The binder covers a patch of bacterial cobalt-precorrin-6A reductase made up of strand residues, part of a helix and the neighbouring loops. This surface mixes charged side chains with small nonpolar ones and exposed backbone.

Target sequence: MRRVLILGGTAEARALAASLTGVHVVSSLAGRVSDPRLPSGEVHIGGFGGAAGLAAWLRDHRIDRLVDATHPFAERMSASAARASQLTGVPLLALRRPGWDEEDGDDWHRVPSLPDAANALPEGARVFLTTGRRSIPVFAARTDAWFLARSVDPPEPPVPSNVEVLLARGPYTADGERALISEHRLNVLVTKDSGGTMTRAKLTAAREAGIPVIMVDRPPHPDGVQATDDVESAAAWAQG

The starting binder is a 112-residue nanobody: EVQLVESGGGLVQAGGSLRLSCVASGIIISKNIMAWYRQPPGNERDWVATINKSGTAYADSVKGRFTVSRDNAKNTLYLQMNSLEPEDTATYYCWDVKNNIWGQGTLVTVSS

Folding the sequences together gives this model.
């Protein structure tokens, strides 16, 4: 029976695992979320020890196909997958949901990195920061700005004095996001281009409130890795 | 054709002043987030200053010495640089963050 490893942690990874038939599926989950939703089939939790560790793991477990269905911002894992595929000859496909597109009424400013996003903020900004707990130090260095930093898990203490942490998990509503913008007098939204519907409500709220969005672009896709945004296509590829 | 063209660089002695200009054509920059960056010789590009509709911001190394401004009628971004120091030597770039467009750069050399 064909053996498929899915590098997961996303809704599309879970959908892929649920759709696969006639193959042995192992899903790998990153330990970034303390209580992750579990996909169907066998689960591997934790890292692999970089590209070399992943390559050894692919060989030891006789993996026939590798799917990179990690978050679009999981740059290190995606690079490890590409390198491990090269080292082992195991075929690799990336499954990535589409990014968000600017619509009428939006005021988006795309930047290539978290530091560039922080540099784009004016003095005295009151920022809706939605780029995850590990980004907080990059932004908090702007002591001339104030941040409402939303994350699923708490950041490592101590929390900088110009940051208020809001612990929350989606799905969110546009009304709820608009209430946060009004309550905290937020005047700019900072987000990664994650795509999908789970966290899109903040973009709708920013448009309705008339505040600009600083959108951090996805890191570049590894060279030579084929990709799809379609779960059914990824399933056919993995099975066939 | 859309472009940003910097000018005003040159050689200046420490303690001196220069004003850099960044003229935009093919786009209107008045509402955009605009920034100045600089690249010292042999080093990575560093942030200097930002301007948007809400205000300005500066890197710590230039606060109090540099002022970013914009003239909307001339579609031009400025960087006024005072009390220049040798470590300010770099190629200075303007960046239209909204459209992700960079200028070609203008060289500033500060001699001791």
């Amino acid at each position: 029976m064909r053996r498929v490893l899915i590098l997961g942690g996303t809704a599309e990874a879970r959908a892929l695992a649920a759709s696969l038939t006639g193959v042995h599926v192992v899903s790998s989950l990153a330990g970034r979320v303390s209580d992750p939703r579990l996909p169907s089939g066998e689960v591997h939790i934790g890292g692999f020890g970089g590209a070399a560790g992943l390559a050894a793991w692919l060989r030891d477990h006789r993996i026939d196909r590798l799917v990179d269905a990690t978050h679009p911002f999981a740059e290190r894992m995606s690079a490890s997958a590409a390198r491990a595929s090269q080292l082992t000859g195991v075929p690799l496909l990336a499954l990535r949901r589409p990014g968000w597109d600017e619509e009428d009424g939006d005021d988006w400013h795309r930047v290539p990195s978290l530091p560039d996003a922080a540099n784009a903020l004016p003095e005295g900004a009151r920022v809706f920061l939605t780029t995850g707990r590990r980004s907080i130090p990059v932004f908090a260095a702007r002591t001339d700005a104030w941040f409402l930093a939303r994350s699923v898990d708490p950041p490592e203490p101590p929390v900088p004095s110009n940051v208020e942490v809001l612990l929350a998990r989606g799905p969110y509503t546009a009304d709820g996001e608009r209430a946060l913008i009004s309550e905290h007098r937020l005047n700019v939204l900072v987000t990664k281009d994650s795509g999908g519907t789970m966290t899109r409500a903040k973009l709708t709220a920013a448009r309705e409130a008339g505040i600009p969005v600083i959108m951090v672009d996805r890191p570049p896709h590894p060279d030579g890795v084929q990709a799809t945004d379609d779960v059914e296509s990824a399933a056919a590829w993995a099975q066939g | 054709e859309v472009q940003l063209v910097e000018s005003g660089g040159g050689l200046v002695q420490a303690g001196g002043s220069l004003r850099l200009s960044c003229v935009a054509s093919g786009i209107i920059i008045s509402k955009n987030i605009m920034a100045w960056y600089r690249q010292p010789p042999g080093n990575e590009r560093d942030w200097v200053a930002t301007i948007n509709k809400s205000g300005t911001a500066y890197a710590d190394s230039v606060k109090g010495r540099f002022t970013v401004s914009r003239d909307n009628a001339k579609n031009t971004l400025y960087l006024q640089m005072n009390s220049l120091e040798p470590e300010d030597t770099a190629t200075y770039y303007c960046w239209d963050v909204k459209n992700n467009i960079w200028g070609q750069g203008t060289l500033v050399t500060v001699s001791s």

All structures and binding outcomes here are computed predictions, and none has been measured experimentally. Residues are numbered sequentially along each chain, not by an antibody scheme.

In the starting model, binder I33 in CDR1 rests against target H109, A120 and I214. Framework residues Y37 and W47 meet the target helix around N119, while CDR2 runs past target P122 and E123. In CDR3, W95 covers target V111, P112 and D116, and K98 pairs with target E102 and D107. Each round mutates the parent sequence, meaning the best binder design so far.

## Round 1: K53→R and A57→V

With K53→R and A57→V in CDR2, predicted affinity sinks below that of the parent sequence, which is kept. Binder K53 only grazes target D107 and G210, and A57 lies against target P122. The variant cannot be placed reliably. Valine may crowd the proline, but the two mutations' effects cannot be separated.

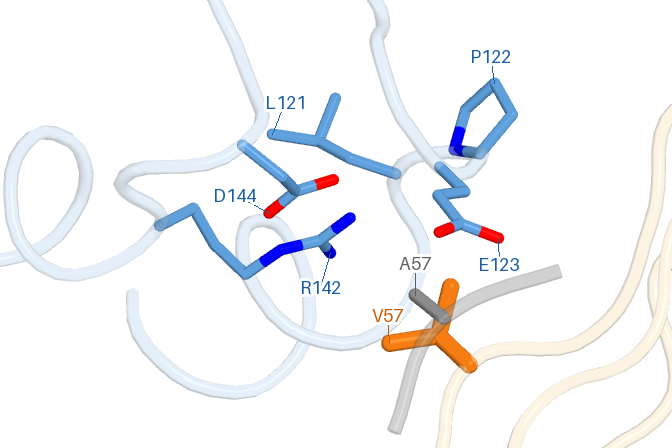
A57→V near target L121, P122, E123 and R142, with the old side chain gray, the new one orange and target residues blue. In every panel, a dashed line is a polar contact in that particular model; some don't hold up in repeat predictions, and the text doesn't count them.

## Round 2: T50→R

T50→R leaves the parent sequence the better predicted binder and is dropped. This CDR2 threonine hydrogen-bonds to the backbone of target N119 and sits against A120. With arginine, the binding geometry becomes uncertain, perhaps because a long, charged side chain does not fit so close to the helix.

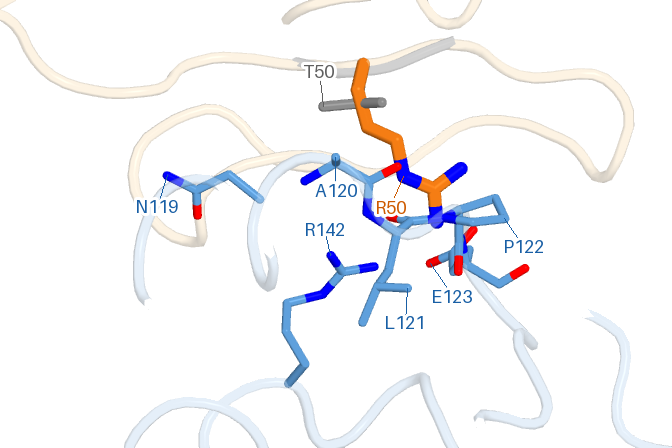
T50→R overlaid on the parent's pose, near target N119, A120, P122 and R142.

## Round 3: I33→M and N52→Q

I33→M with N52→Q is predicted to give an impaired binder, so neither is kept. In the parent, I33 fits against target H109, A120 and I214, and N52 in CDR2 touches target P122. No dependable complex emerges for the variant. Both replacements are longer and more flexible, and either could disturb a close fit.

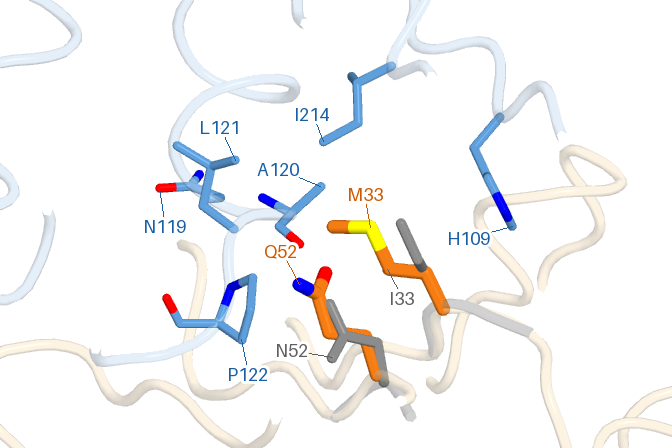
I33→M and N52→Q overlaid on the parent's pose, near target H109, A120, P122 and I214.

## Round 4: V97→T and N100→R

The CDR3 mutations V97→T and N100→R are computed to be strongly stabilizing for binding, and both enter the parent sequence. Binder V97 only brushes the target strand from H109 to V111. Threonine has a similar shape but carries a hydroxyl. It hydrogen-bonds to target H109, packs against H109 and V111, and pairs backbone to backbone with R110.

Binder N100 has no lasting contact, whereas R100 forms a salt bridge with target D217 and lies against R110 despite their like charges. This round alone cannot divide the credit.

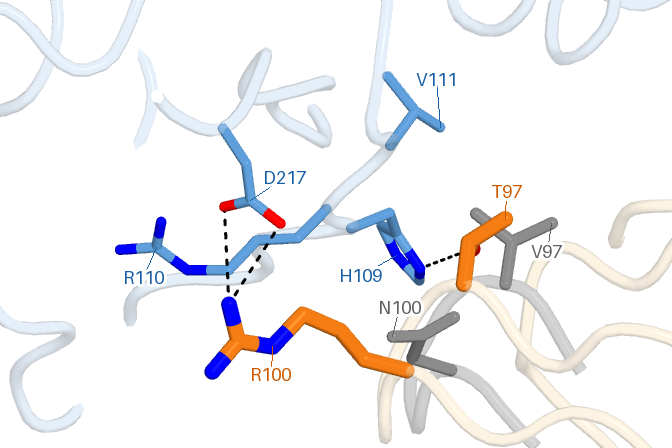
V97→T and N100→R with target H109, R110, V111 and D217.

## Round 5: R100→S

The R100→S variant is predicted to bind far less tightly than the parent sequence, so arginine stays. Serine scarcely reaches target R110 or D217, losing both the packing and the salt bridge. This suggests that the position needs length, charge or both.

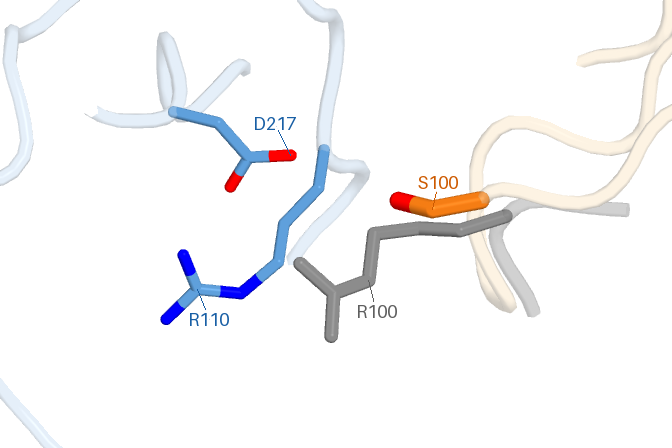
R100→S with target R110 and D217.

## Round 6: S54→G and T97→V

With S54→G and T97→V, modelled binding goes down sharply, and the pair is discarded. Binder S54 in CDR2 only skims target P122, while T97 is bonded to the target strand. The variant has no reliable placement. Losing the threonine hydroxyl is a plausible cause, although glycine could also loosen CDR2.

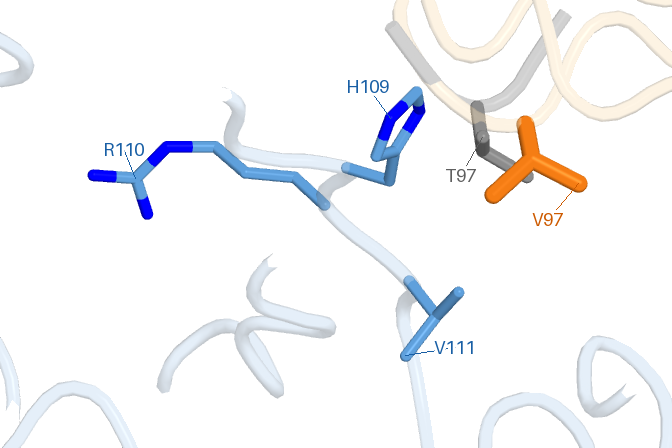
T97→V with target H109, R110 and V111.

## Round 7: T97→Q

The T97→Q variant's expected affinity falls far below that of the parent sequence, which stands. Threonine's contacts with target H109, R110 and V111 give way to an uncertain pose. Glutamine can also form hydrogen bonds, so polarity alone seems insufficient, and its length may keep the two backbones apart.

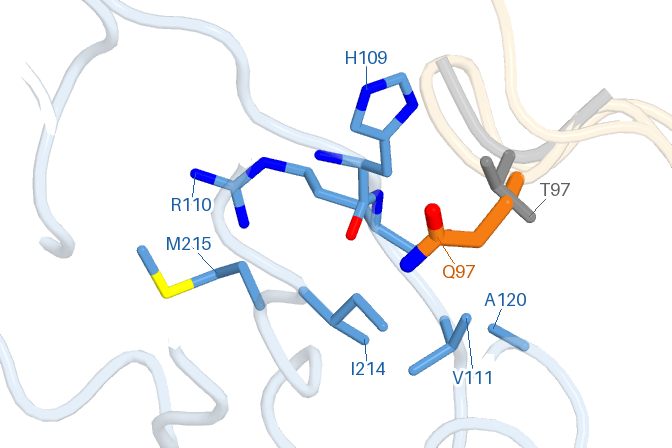
T97→Q overlaid on the parent's pose, near target H109, R110, V111 and I214.

## Round 8: N52→T and K98→Y

When N52→T and K98→Y are made together, the parent sequence remains the better predicted binder and is retained. Binder T52 touches target P122 as asparagine does. Y98 lies against target W108 and H109 but gives up lysine's salt bridges to E102 and D107 and its hydrogen bond to the W108 backbone. Binder T97 also loses its packing against H109. The contacts point to K98→Y as the cause, though this round does not isolate it.

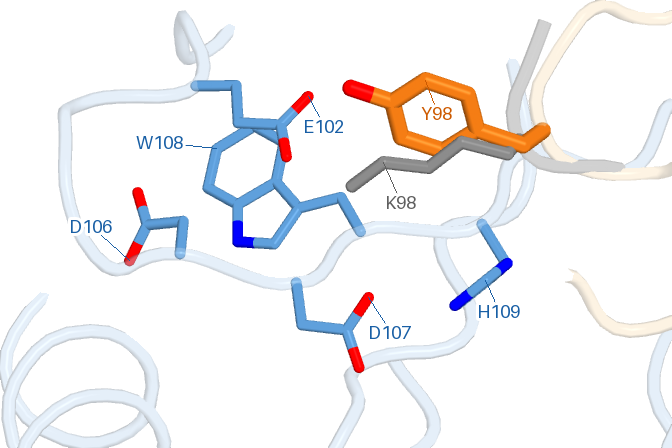
K98→Y with target E102, D107, W108 and H109.

## Round 9: T97→A

T97→A yields an impaired binder in the prediction and is not adopted. Alanine preserves the backbone hydrogen bond with target R110 but loses the bond to H109 and the packing against H109 and V111. The penalty is milder than glutamine's, suggesting that this site tolerates a smaller residue more readily than a longer one.

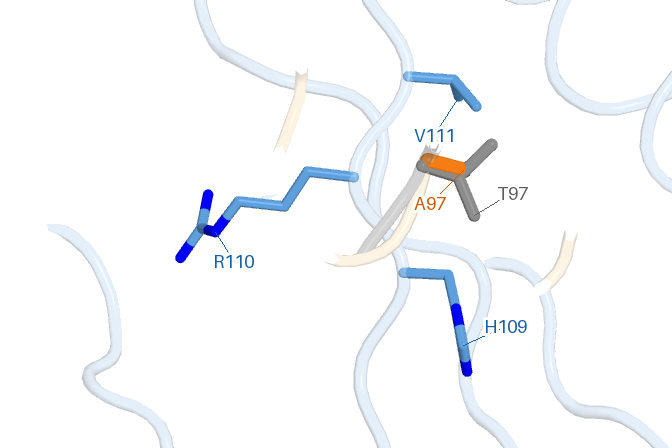
T97→A with target H109, R110 and V111.

## Round 10: T50→I and R100→Y

Together, T50→I and R100→Y are computed to be strongly destabilizing for binding, and the parent sequence is unchanged. The variant's position on the target is unresolved. Isoleucine lacks a hydroxyl to offer the backbone of target N119, and tyrosine lacks the charge to pair with target D217. Either loss could contribute.

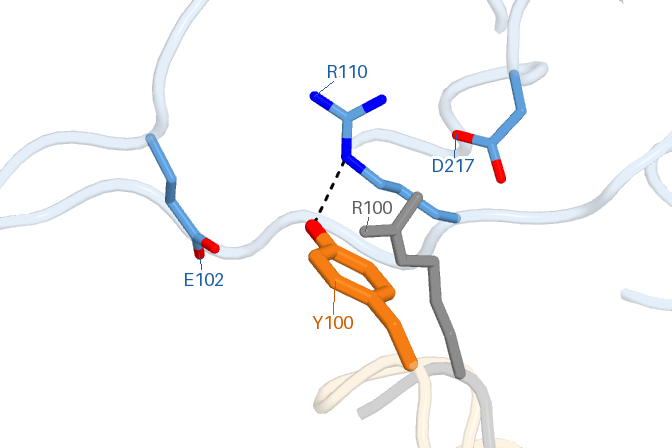
R100→Y with target E102, R110 and D217.

## Round 11: T56→H

The T56→H variant is expected to bind less tightly than the parent sequence and is set aside. At this CDR2 position, both residues make the same backbone-to-backbone hydrogen bond with target E123. The contacts do not explain the decline.

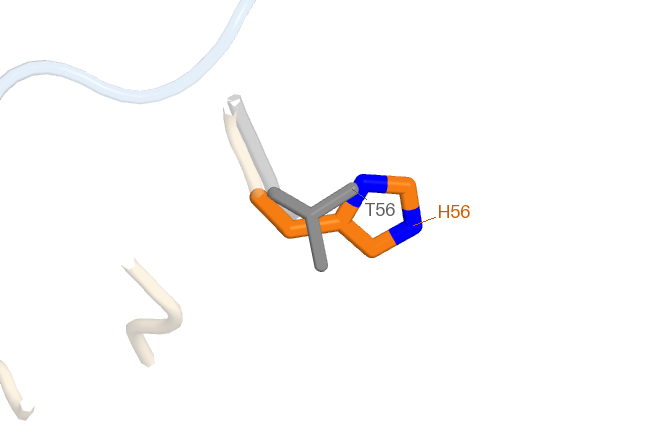
T56→H, with no target residue close enough to be drawn.

## Round 12: R100→Y

With R100→Y alone, predicted binding goes down, and arginine is retained. Tyrosine lies against target R110, V111 and P112, but the D217 salt bridge disappears, as does binder T97's packing against target H109. The loss is smaller than with serine, so a large side chain may partly compensate through packing. It is also smaller than in round 10, implying that T50→I adds a cost there.

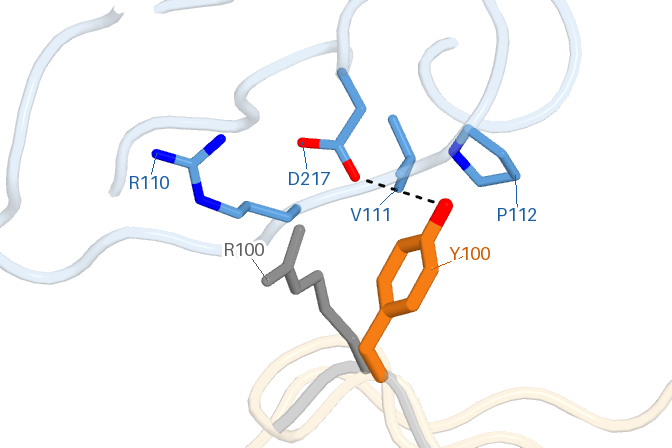
R100→Y with target R110, V111, P112 and D217.

## Round 13: N32→S

The N32→S variant's predicted affinity rises above that of the parent sequence, and the mutation is carried forward. This CDR1 residue makes only glancing contact with target H109 before and after, so the contacts leave the gain unexplained.

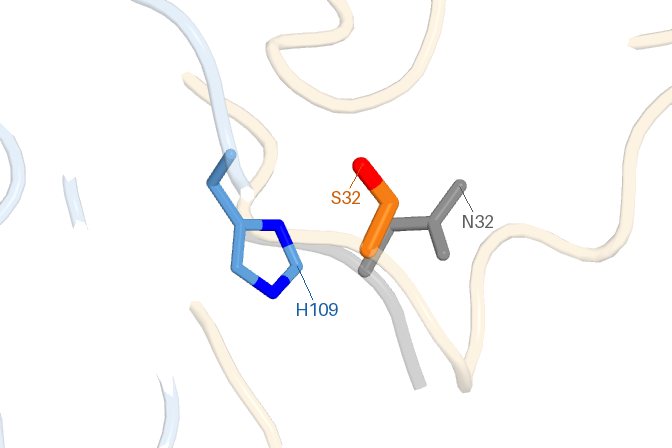
N32→S with target H109.

## Round 14: N52→T

With N52→T alone, the variant is predicted to outperform the parent sequence as a binder and replaces it. Threonine keeps the contact with target P122. Elsewhere, binder I33 gains a backbone hydrogen bond to target H109, and binder W95 recovers the packing against target D116 seen in the starting model. The compact, branched side chain may let the whole interface settle more closely. This result also supports K98→Y as the liability in round 8, although the parent differs.

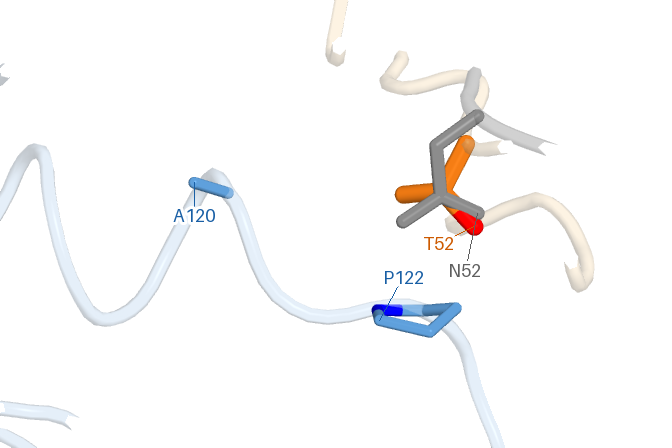
N52→T with target A120 and P122.

## Round 15: Y58→F

Y58→F gives a roughly equivalent binder in the prediction, and the parent sequence stays. Neither ring makes a persistent target contact from this CDR2 position, so the hydroxyl appears dispensable. Binder W95 loses its packing against target D116 without an evident penalty.

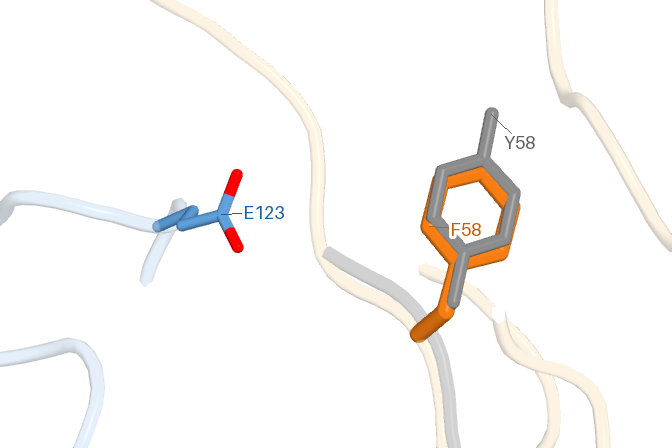
Y58→F with target E123.

## The final design and what the target favors

The best design comes from round 14 and carries N32→S, N52→T, V97→T and N100→R. It is predicted to bind far better than the starting nanobody, and its interface is modelled with confidence.

Final sequence: EVQLVESGGGLVQAGGSLRLSCVASGIIISKSIMAWYRQPPGNERDWVATITKSGTAYADSVKGRFTVSRDNAKNTLYLQMNSLEPEDTATYYCWDTKNRIWGQGTLVTVSS

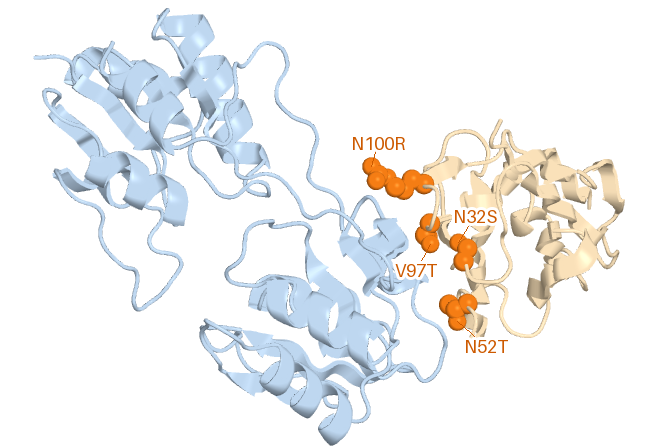
The whole final complex, with the target pale blue, the binder pale orange and side chains that differ from the start as orange spheres.

The predictions favor a CDR3 that lies along the target strand from W108 to V111 and reaches the acidic residues nearby. Binder position 97 does best with threonine, which is compact and can hydrogen-bond to target H109. Long, positive side chains suit positions 98 and 100, with lysine pairing with target E102 and D107 and arginine with D217.

Around target N119 to P122, the predictions favor small binder residues: threonine at 50 and 52, and possibly alanine at 57. Serine at 32 and threonine at 56 are also preferred, for reasons the contacts do not reveal. Binder I33, W47 and W95 supply nonpolar packing, Y37 supplies hydrogen bonds, and K53 forms a salt bridge with target D107 in the final model, though none of these is tested alone.

The predictions argue against a long side chain at binder position 50 or 97, against removing the hydroxyl from either, and against neutralizing the charge at 100 or, probably, at 98.